Designing a minibinder against a Companilactobacillus lipoyl-binding domain-containing protein

Target sequence: MAIDKYLWVEKGDDTTRIGLTAAGQEALGKVKFIDLPVVGREIKVGDSTGEVEAQKAVIEFESPVSGTIVKVNDKLTDNPELLNGSEKDAWLFEVNN

Starting minibinder, 63 residues: SLSPEERAEYEALFDRAIAAFERAGDEELVALVRRLRERFRENGPVRAKAYLKFLEMKLAELQ

In silico complex, binder last:
């Protein structure tokens, strides 16, 4: 799966969180815009879930997991630069388990 | 939800942006905007204002 070096997956008890690794941050450079999945959408591994415009690339990102979107990082709409910060802050969405 | 008039305005904005970015030769941005249009069509108003703001900003950058 081509996305495993660019996305991290943090599995919790009730939800699983997906975010951008340091390698993904480096590959993109400064992020200018991100579009996230809509809460309530059911996704499967490989589904396109979002779009990123950044200094080095314009990409769509595919989900590494299946489930229903239950939360998105709402801060990213107005603050896409958070994707260039710590990996913990560079989370994208959560699915239910 | 969007009225038919509002939806038509968004569709026209997407079309104008795609044409402008095609003329500028920015194939990656064209592909992005086309995908955002499909997401707009699927999701309705959920992110419509964010798309508007982004598209207007990118169109202004061409000037």

The site on this lipoyl-binding domain-containing protein is made mostly of strands and an adjoining loop. It mixes acidic side chains (Asp35, Glu51, Glu53, Glu60) with nonpolar ones (Phe33, Leu36, Val38, Val58), and also has positive charges at Lys32 and Arg41.

The binder covers it with helices 2 and 3. Binder Leu36, Tyr51 and Phe54 gather around target Phe33, while binder Glu28 and Leu32 lie against target Val58. Salt bridges run from binder Arg39 and Arg47 to target Asp35, from binder Arg35 to target Glu51, and from binder Lys58 to target Glu53.

All structures and effects on binding here are computed predictions, presumably sensible but never measured. Each step mutates the best design so far and is compared with it, and a mutation is carried forward only if it ranks higher.

1. With p.Arg39Phe, in helix 2, predicted affinity falls. The arginine forms a salt bridge with target Asp35 and hydrogen bonds to the backbone of target Leu36 and Thr49. A phenyl ring can supply neither kind of interaction, which probably explains why the variant cannot be placed on the target with confidence.

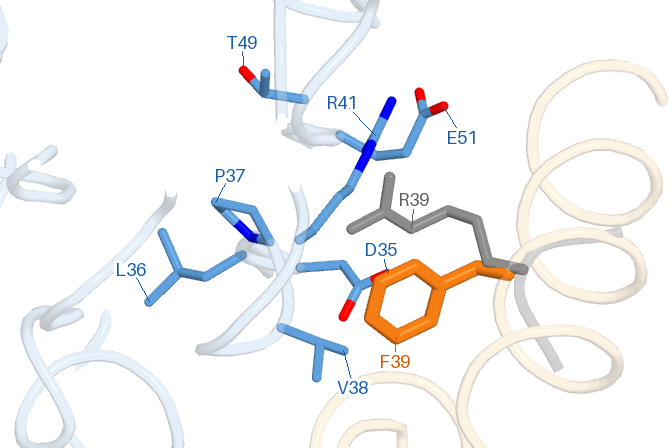
p.Arg39Phe laid onto the earlier design's pose, with the old side chain gray, the new one orange, and target residues, including Asp35, Leu36 and Thr49, blue. Each close-up shows one of several predicted models, with close polar atoms joined by dashes; the discussion ignores those that don't recur across predictions.

2. The helix 3 mutation p.Arg47Asn is predicted to be damaging. Binder Arg47 pairs with target Asp35, rests against target Leu36 and hydrogen bonds to the backbone of target Pro37. The variant has no reliable docked arrangement, and my guess is that asparagine is too short to engage this patch.

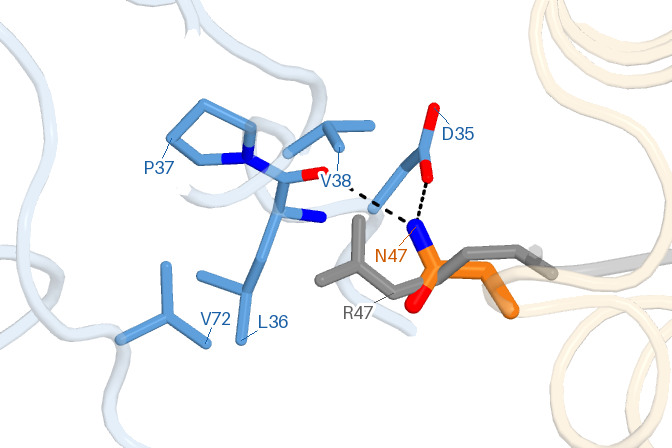
p.Arg47Asn beside target Asp35, Leu36, Pro37 and Val38.

3. Also in helix 3, p.Ala50Leu is expected to enhance affinity and is carried forward. The alanine only grazes target Thr77, whereas leucine packs against target Phe33, Asp35 and Thr77. The larger nonpolar side chain seems to fill space that a methyl group leaves open between a target strand and helix.

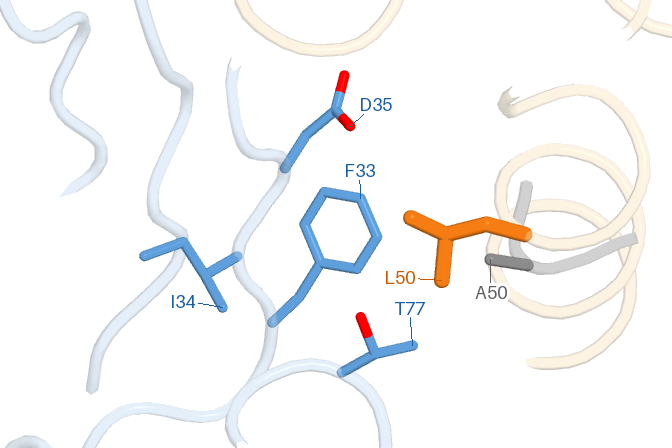
p.Ala50Leu with target Phe33, Ile34, Asp35 and Thr77.

4. The p.Arg39Asn variant ranks far lower. Binder Arg39 still ties target Asp35 to the backbone of target Leu36 and Thr49, and here also touches target Glu51. Asparagine can donate hydrogen bonds, but it is neutral and much shorter, so it probably cannot span these partners. The variant's placement is uncertain.

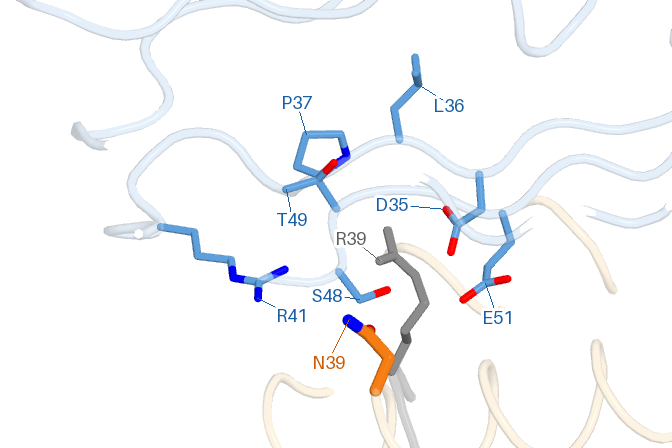
p.Arg39Asn overlaid on the earlier pose, near target Asp35, Leu36, Thr49 and Glu51.

5. Reversing the charge with p.Arg39Glu is expected to reduce affinity sharply. The arginine sits close to target Arg41, a like charge that glutamate could in principle exploit. But glutamate would also face target Asp35 and has no donor for backbone carbonyls. Those costs presumably dominate, and no trustworthy complex emerges.

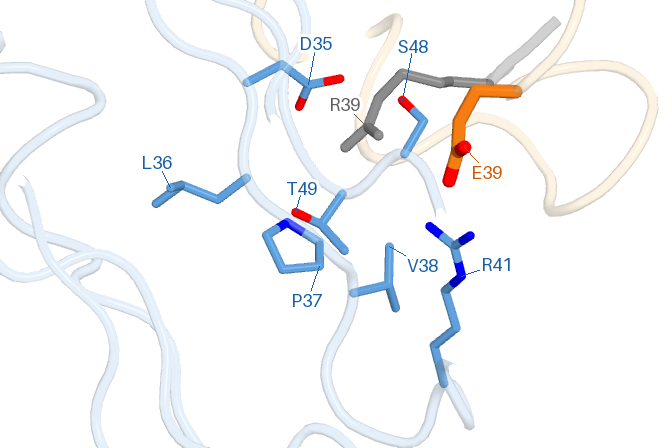
p.Arg39Glu set on the earlier pose, among target Asp35, Leu36, Arg41 and Thr49.

6. With p.Arg35Gln, in helix 2, the design is expected to be a much weaker binder. Binder Arg35 lies along target Glu51 and Glu60 and forms salt bridges with both. Glutamine keeps polarity and some length, but the binding mode becomes unclear, suggesting that these acids need a positive partner.

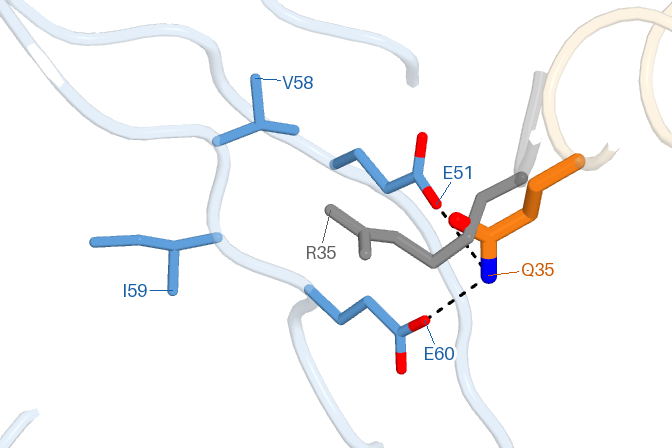
p.Arg35Gln next to target Glu51, Val58 and Glu60.

7. Predicted affinity rises with p.Leu29Ile, which joins the best design so far. The leucine, in helix 2, makes no consistent contact with the target, while isoleucine packs against target Glu53. The residues are isomers, so the gain probably comes from shape, with branching nearer the backbone presenting nonpolar surface to the glutamate's aliphatic stem.

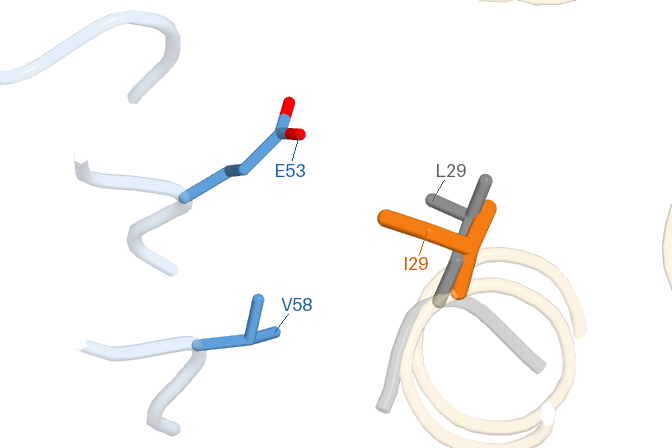
p.Leu29Ile with target Glu53 and Val58.

8. One turn along the helix, p.Leu32Phe is predicted to be strongly damaging. Binder Leu32 rests on target Glu51 and Val58. Phenylalanine keeps these contacts and adds target Phe33, Val52 and Glu53, so the contacts alone do not explain the loss. Perhaps the rigid ring crowds a place that leucine already fits.

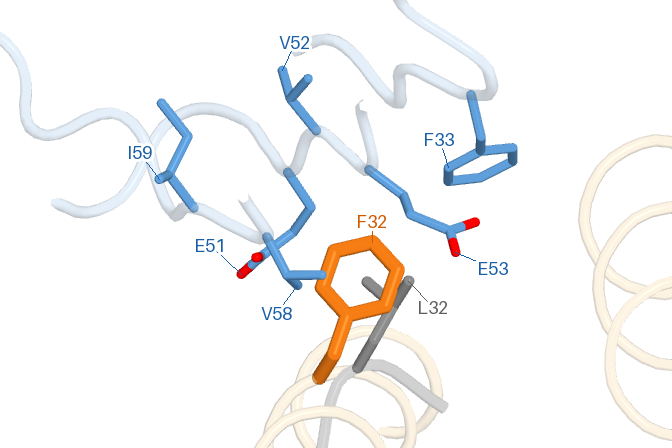
p.Leu32Phe amid target Phe33, Glu51, Val52, Glu53 and Val58.

9. The reversion p.Leu50Ala ranks lower, so leucine stays. Packing against target Phe33, Asp35 and Thr77 dwindles to glancing contact with Phe33 and Thr77. This mirrors step 3 and supports the idea that binder position 50 needs enough bulk to reach the surface.

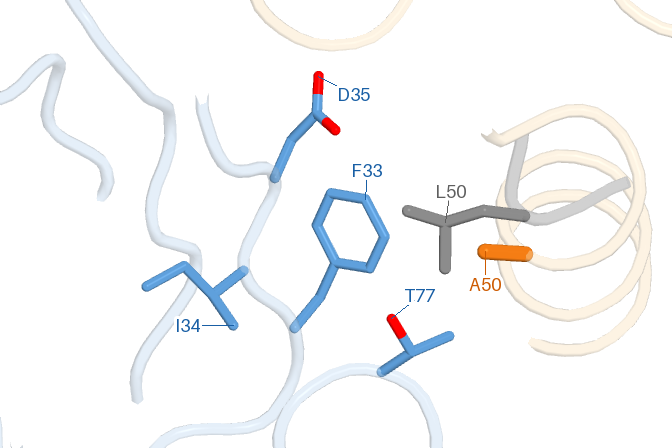
p.Leu50Ala opposite target Phe33, Asp35 and Thr77.

10. With p.Arg39Gln, predicted affinity falls steeply. Glutamine is longer than asparagine and might approach the backbone of target Leu36 or Thr49, as the arginine does, but it cannot form the salt bridge to target Asp35. The prediction settles on no dependable pose, so a longer neutral amide is apparently not enough.

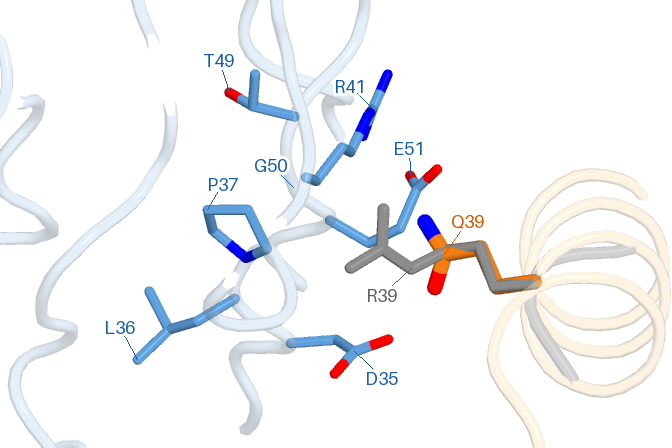
p.Arg39Gln superposed on the earlier pose, with target Asp35, Leu36, Arg41 and Thr49.

11. The helix 2 mutation p.Leu36Lys is expected to reduce affinity greatly. Binder Leu36 packs against target Phe33, Asp35 and Glu51. The acids might seem to invite a lysine, yet the variant cannot be confidently docked. The likely problem is that it puts a charge where shedding water is costly and gives up nonpolar packing on the aromatic ring.

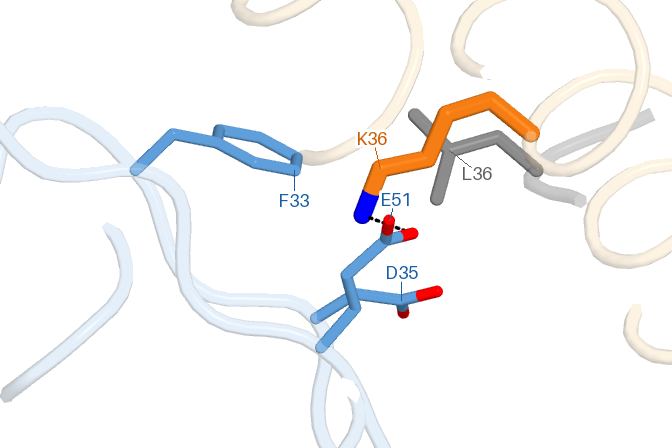
p.Leu36Lys facing target Phe33, Asp35 and Glu51.

12. Tried again with binder Ile29 and Leu50 in place, p.Arg39Phe ranks far lower. As in step 1, it removes the group that binds target Asp35 and the backbone of target Leu36 and Thr49, and the complex is left ill defined. The added packing elsewhere does not appear to make these polar interactions dispensable.

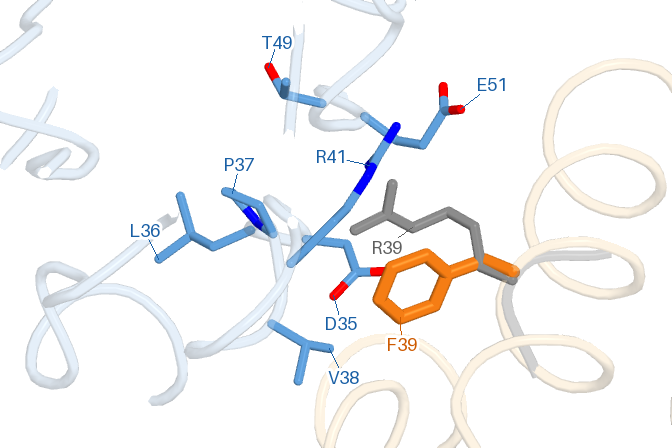
p.Arg39Phe placed on the earlier pose, alongside target Asp35, Leu36, Thr49 and Glu51.

13. The p.Leu50Ser variant is expected to be a far weaker binder. Serine is small and polar, a poor substitute for leucine against target Phe33, Asp35 and Thr77, and no convincing pose is found. The drop is larger than with alanine, perhaps because a poorly satisfied hydroxyl adds to the cost of the empty space.

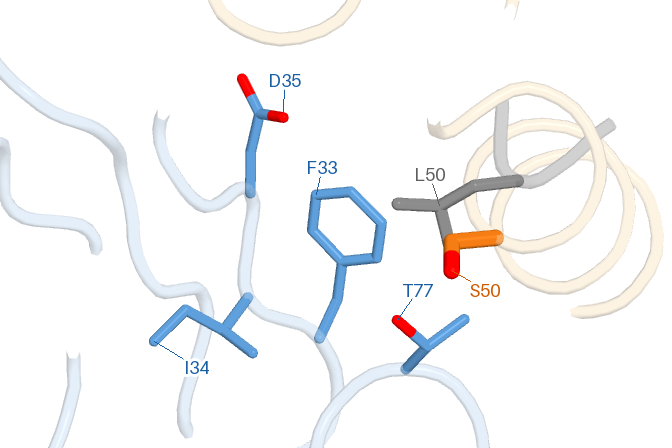
p.Leu50Ser near target Phe33, Asp35 and Thr77.

14. In helix 3, p.Met57Arg is predicted to be advantageous and is kept. Methionine has no lasting contact with the target, whereas arginine forms a salt bridge with target Glu53. Binder Lys58 also ceases to sit near the like charge of target Lys32. Either effect could contribute, since both arrive with the same mutation.

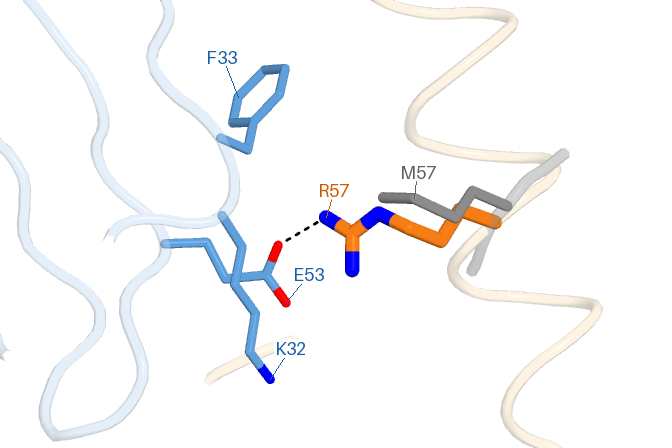
p.Met57Arg with target Lys32, Phe33 and Glu53.

15. The charge reversal p.Glu28Arg, in helix 2, ranks higher and is carried forward. Old and new side chains both lie against target Val58, and no new salt bridge appears, so the contacts do not account for the gain. Removing a negative charge near a largely acidic site is a plausible reason.

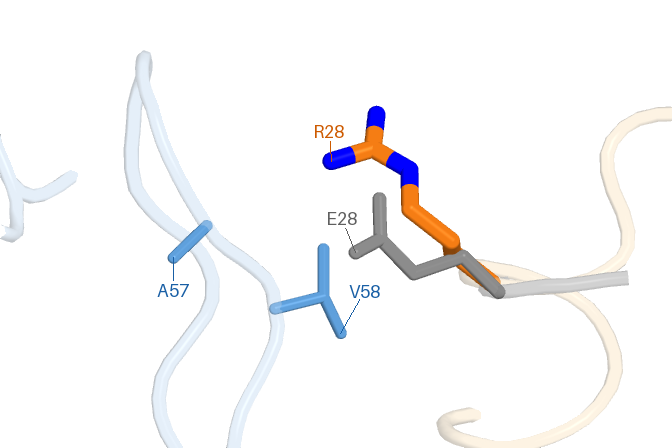
p.Glu28Arg beside target Ala57 and Val58.

16. Repeated in this background, p.Leu32Phe is expected to reduce affinity. Leucine touches target Glu51, Glu53 and Val58, and the ring extends this to target Phe33 and Val52. Meanwhile binder Arg28 loses its contact with target Val58, and binder Arg57 comes near the positive target Lys32. These shifts suggest that the extra bulk disturbs the surrounding fit.

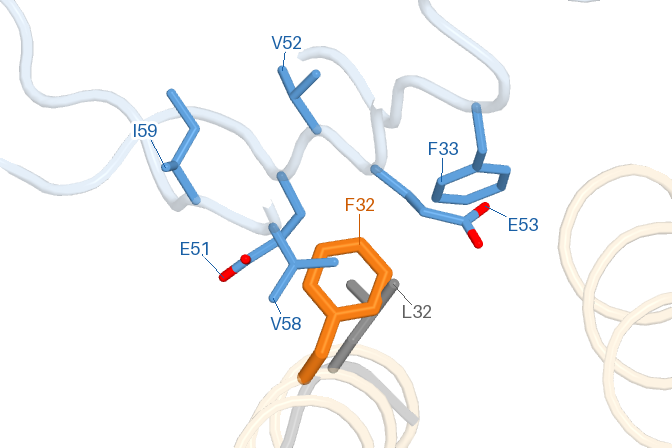
p.Leu32Phe against target Phe33, Glu51, Val52, Glu53 and Val58.

17. The mutation p.Arg28Ala is predicted to be tolerated, ranking about the same, and the design retains arginine. Alanine still contacts target Val58. Since a small neutral residue does about as well, the gain in step 15 probably owes more to losing glutamate than to acquiring arginine.

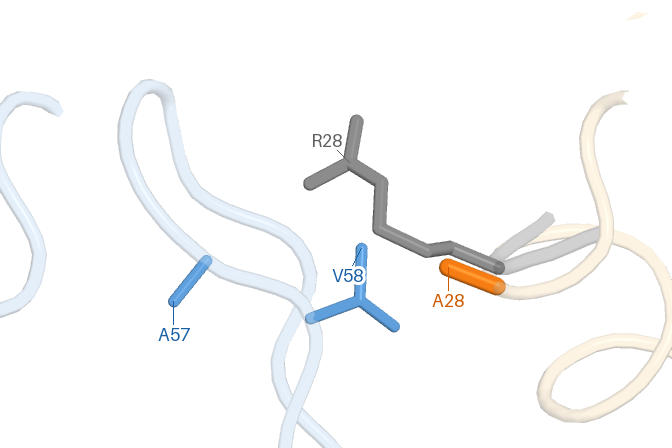
p.Arg28Ala with target Ala57 and Val58.

18. With p.Arg47His, predicted affinity is essentially unchanged, and arginine stays. A salt bridge to target Asp35 and hydrogen bonds to the backbone of target Leu36 and Pro37 give way to a histidine hydrogen bond with that same aspartate. Read alongside step 2, this suggests that binder position 47 needs a polar contact with target Asp35 but can do without a full charge.

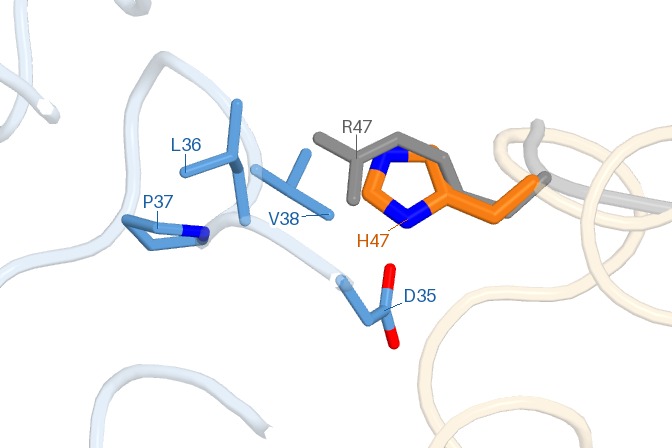
p.Arg47His next to target Asp35, Leu36, Pro37 and Val38.

19. Returning to helix 2, p.Arg39Glu is predicted to be severely damaging. In the best design so far, binder Arg39 pairs with target Asp35 and bonds to the backbone of target Leu36, though no longer to that of Thr49. Glutamate again leaves the binder without a credible placement, presumably because repulsion from target Asp35 outweighs any attraction to target Arg41.

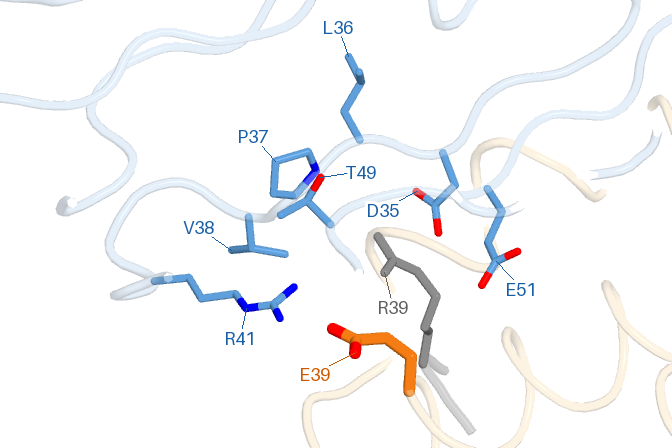
p.Arg39Glu mapped onto the earlier pose, near target Asp35, Leu36, Arg41 and Thr49.

The best design overall is the one from step 15, carrying p.Glu28Arg + p.Leu29Ile + p.Ala50Leu + p.Met57Arg. It ranks far higher than the starting design, and its interface is predicted with confidence.

Final sequence: SLSPEERAEYEALFDRAIAAFERAGDERIVALVRRLRERFRENGPVRAKLYLKFLERKLAELQ

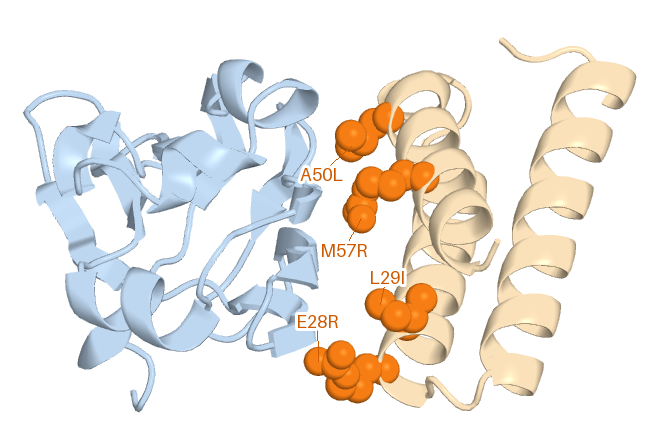
The whole final complex, with the target pale blue, the binder pale orange, and the side chains that differ from the start as orange spheres.

The predictions favor a binder that surrounds target Phe33 with nonpolar side chains and meets the neighboring acids with long, positive ones. Binder Arg39 is the most thoroughly tested anchor, engaging target Asp35 and the adjacent loop backbone in a way that phenylalanine, asparagine, glutamine and glutamate apparently cannot. Arginine is also favored at binder position 35, facing target Glu51 and Glu60, and at 57, facing target Glu53. Binder position 47 accepts arginine or histidine, both of which reach target Asp35, but fares worse with asparagine.

For packing, the predictions favor leucine at binder positions 32, 36 and 50 and isoleucine at 29, while 28 does about equally well with arginine or alanine. In the final model, binder Asn43 and Val46 also cover target Val38, binder Tyr51 hydrogen bonds to target Asp35, and binder Phe54 rests on target Phe33. Binder Lys53 and Lys58 pair with target Asp78 and Glu53, respectively. No step tests these additional contacts, so their importance is unknown.

The things to avoid in the binder, by these predictions, are an acid at 28 or 39, a neutral replacement for arginine at 35 or 39, lysine at 36, a small residue at 50, and phenylalanine at 32, which touches more of the target and still ranks lower.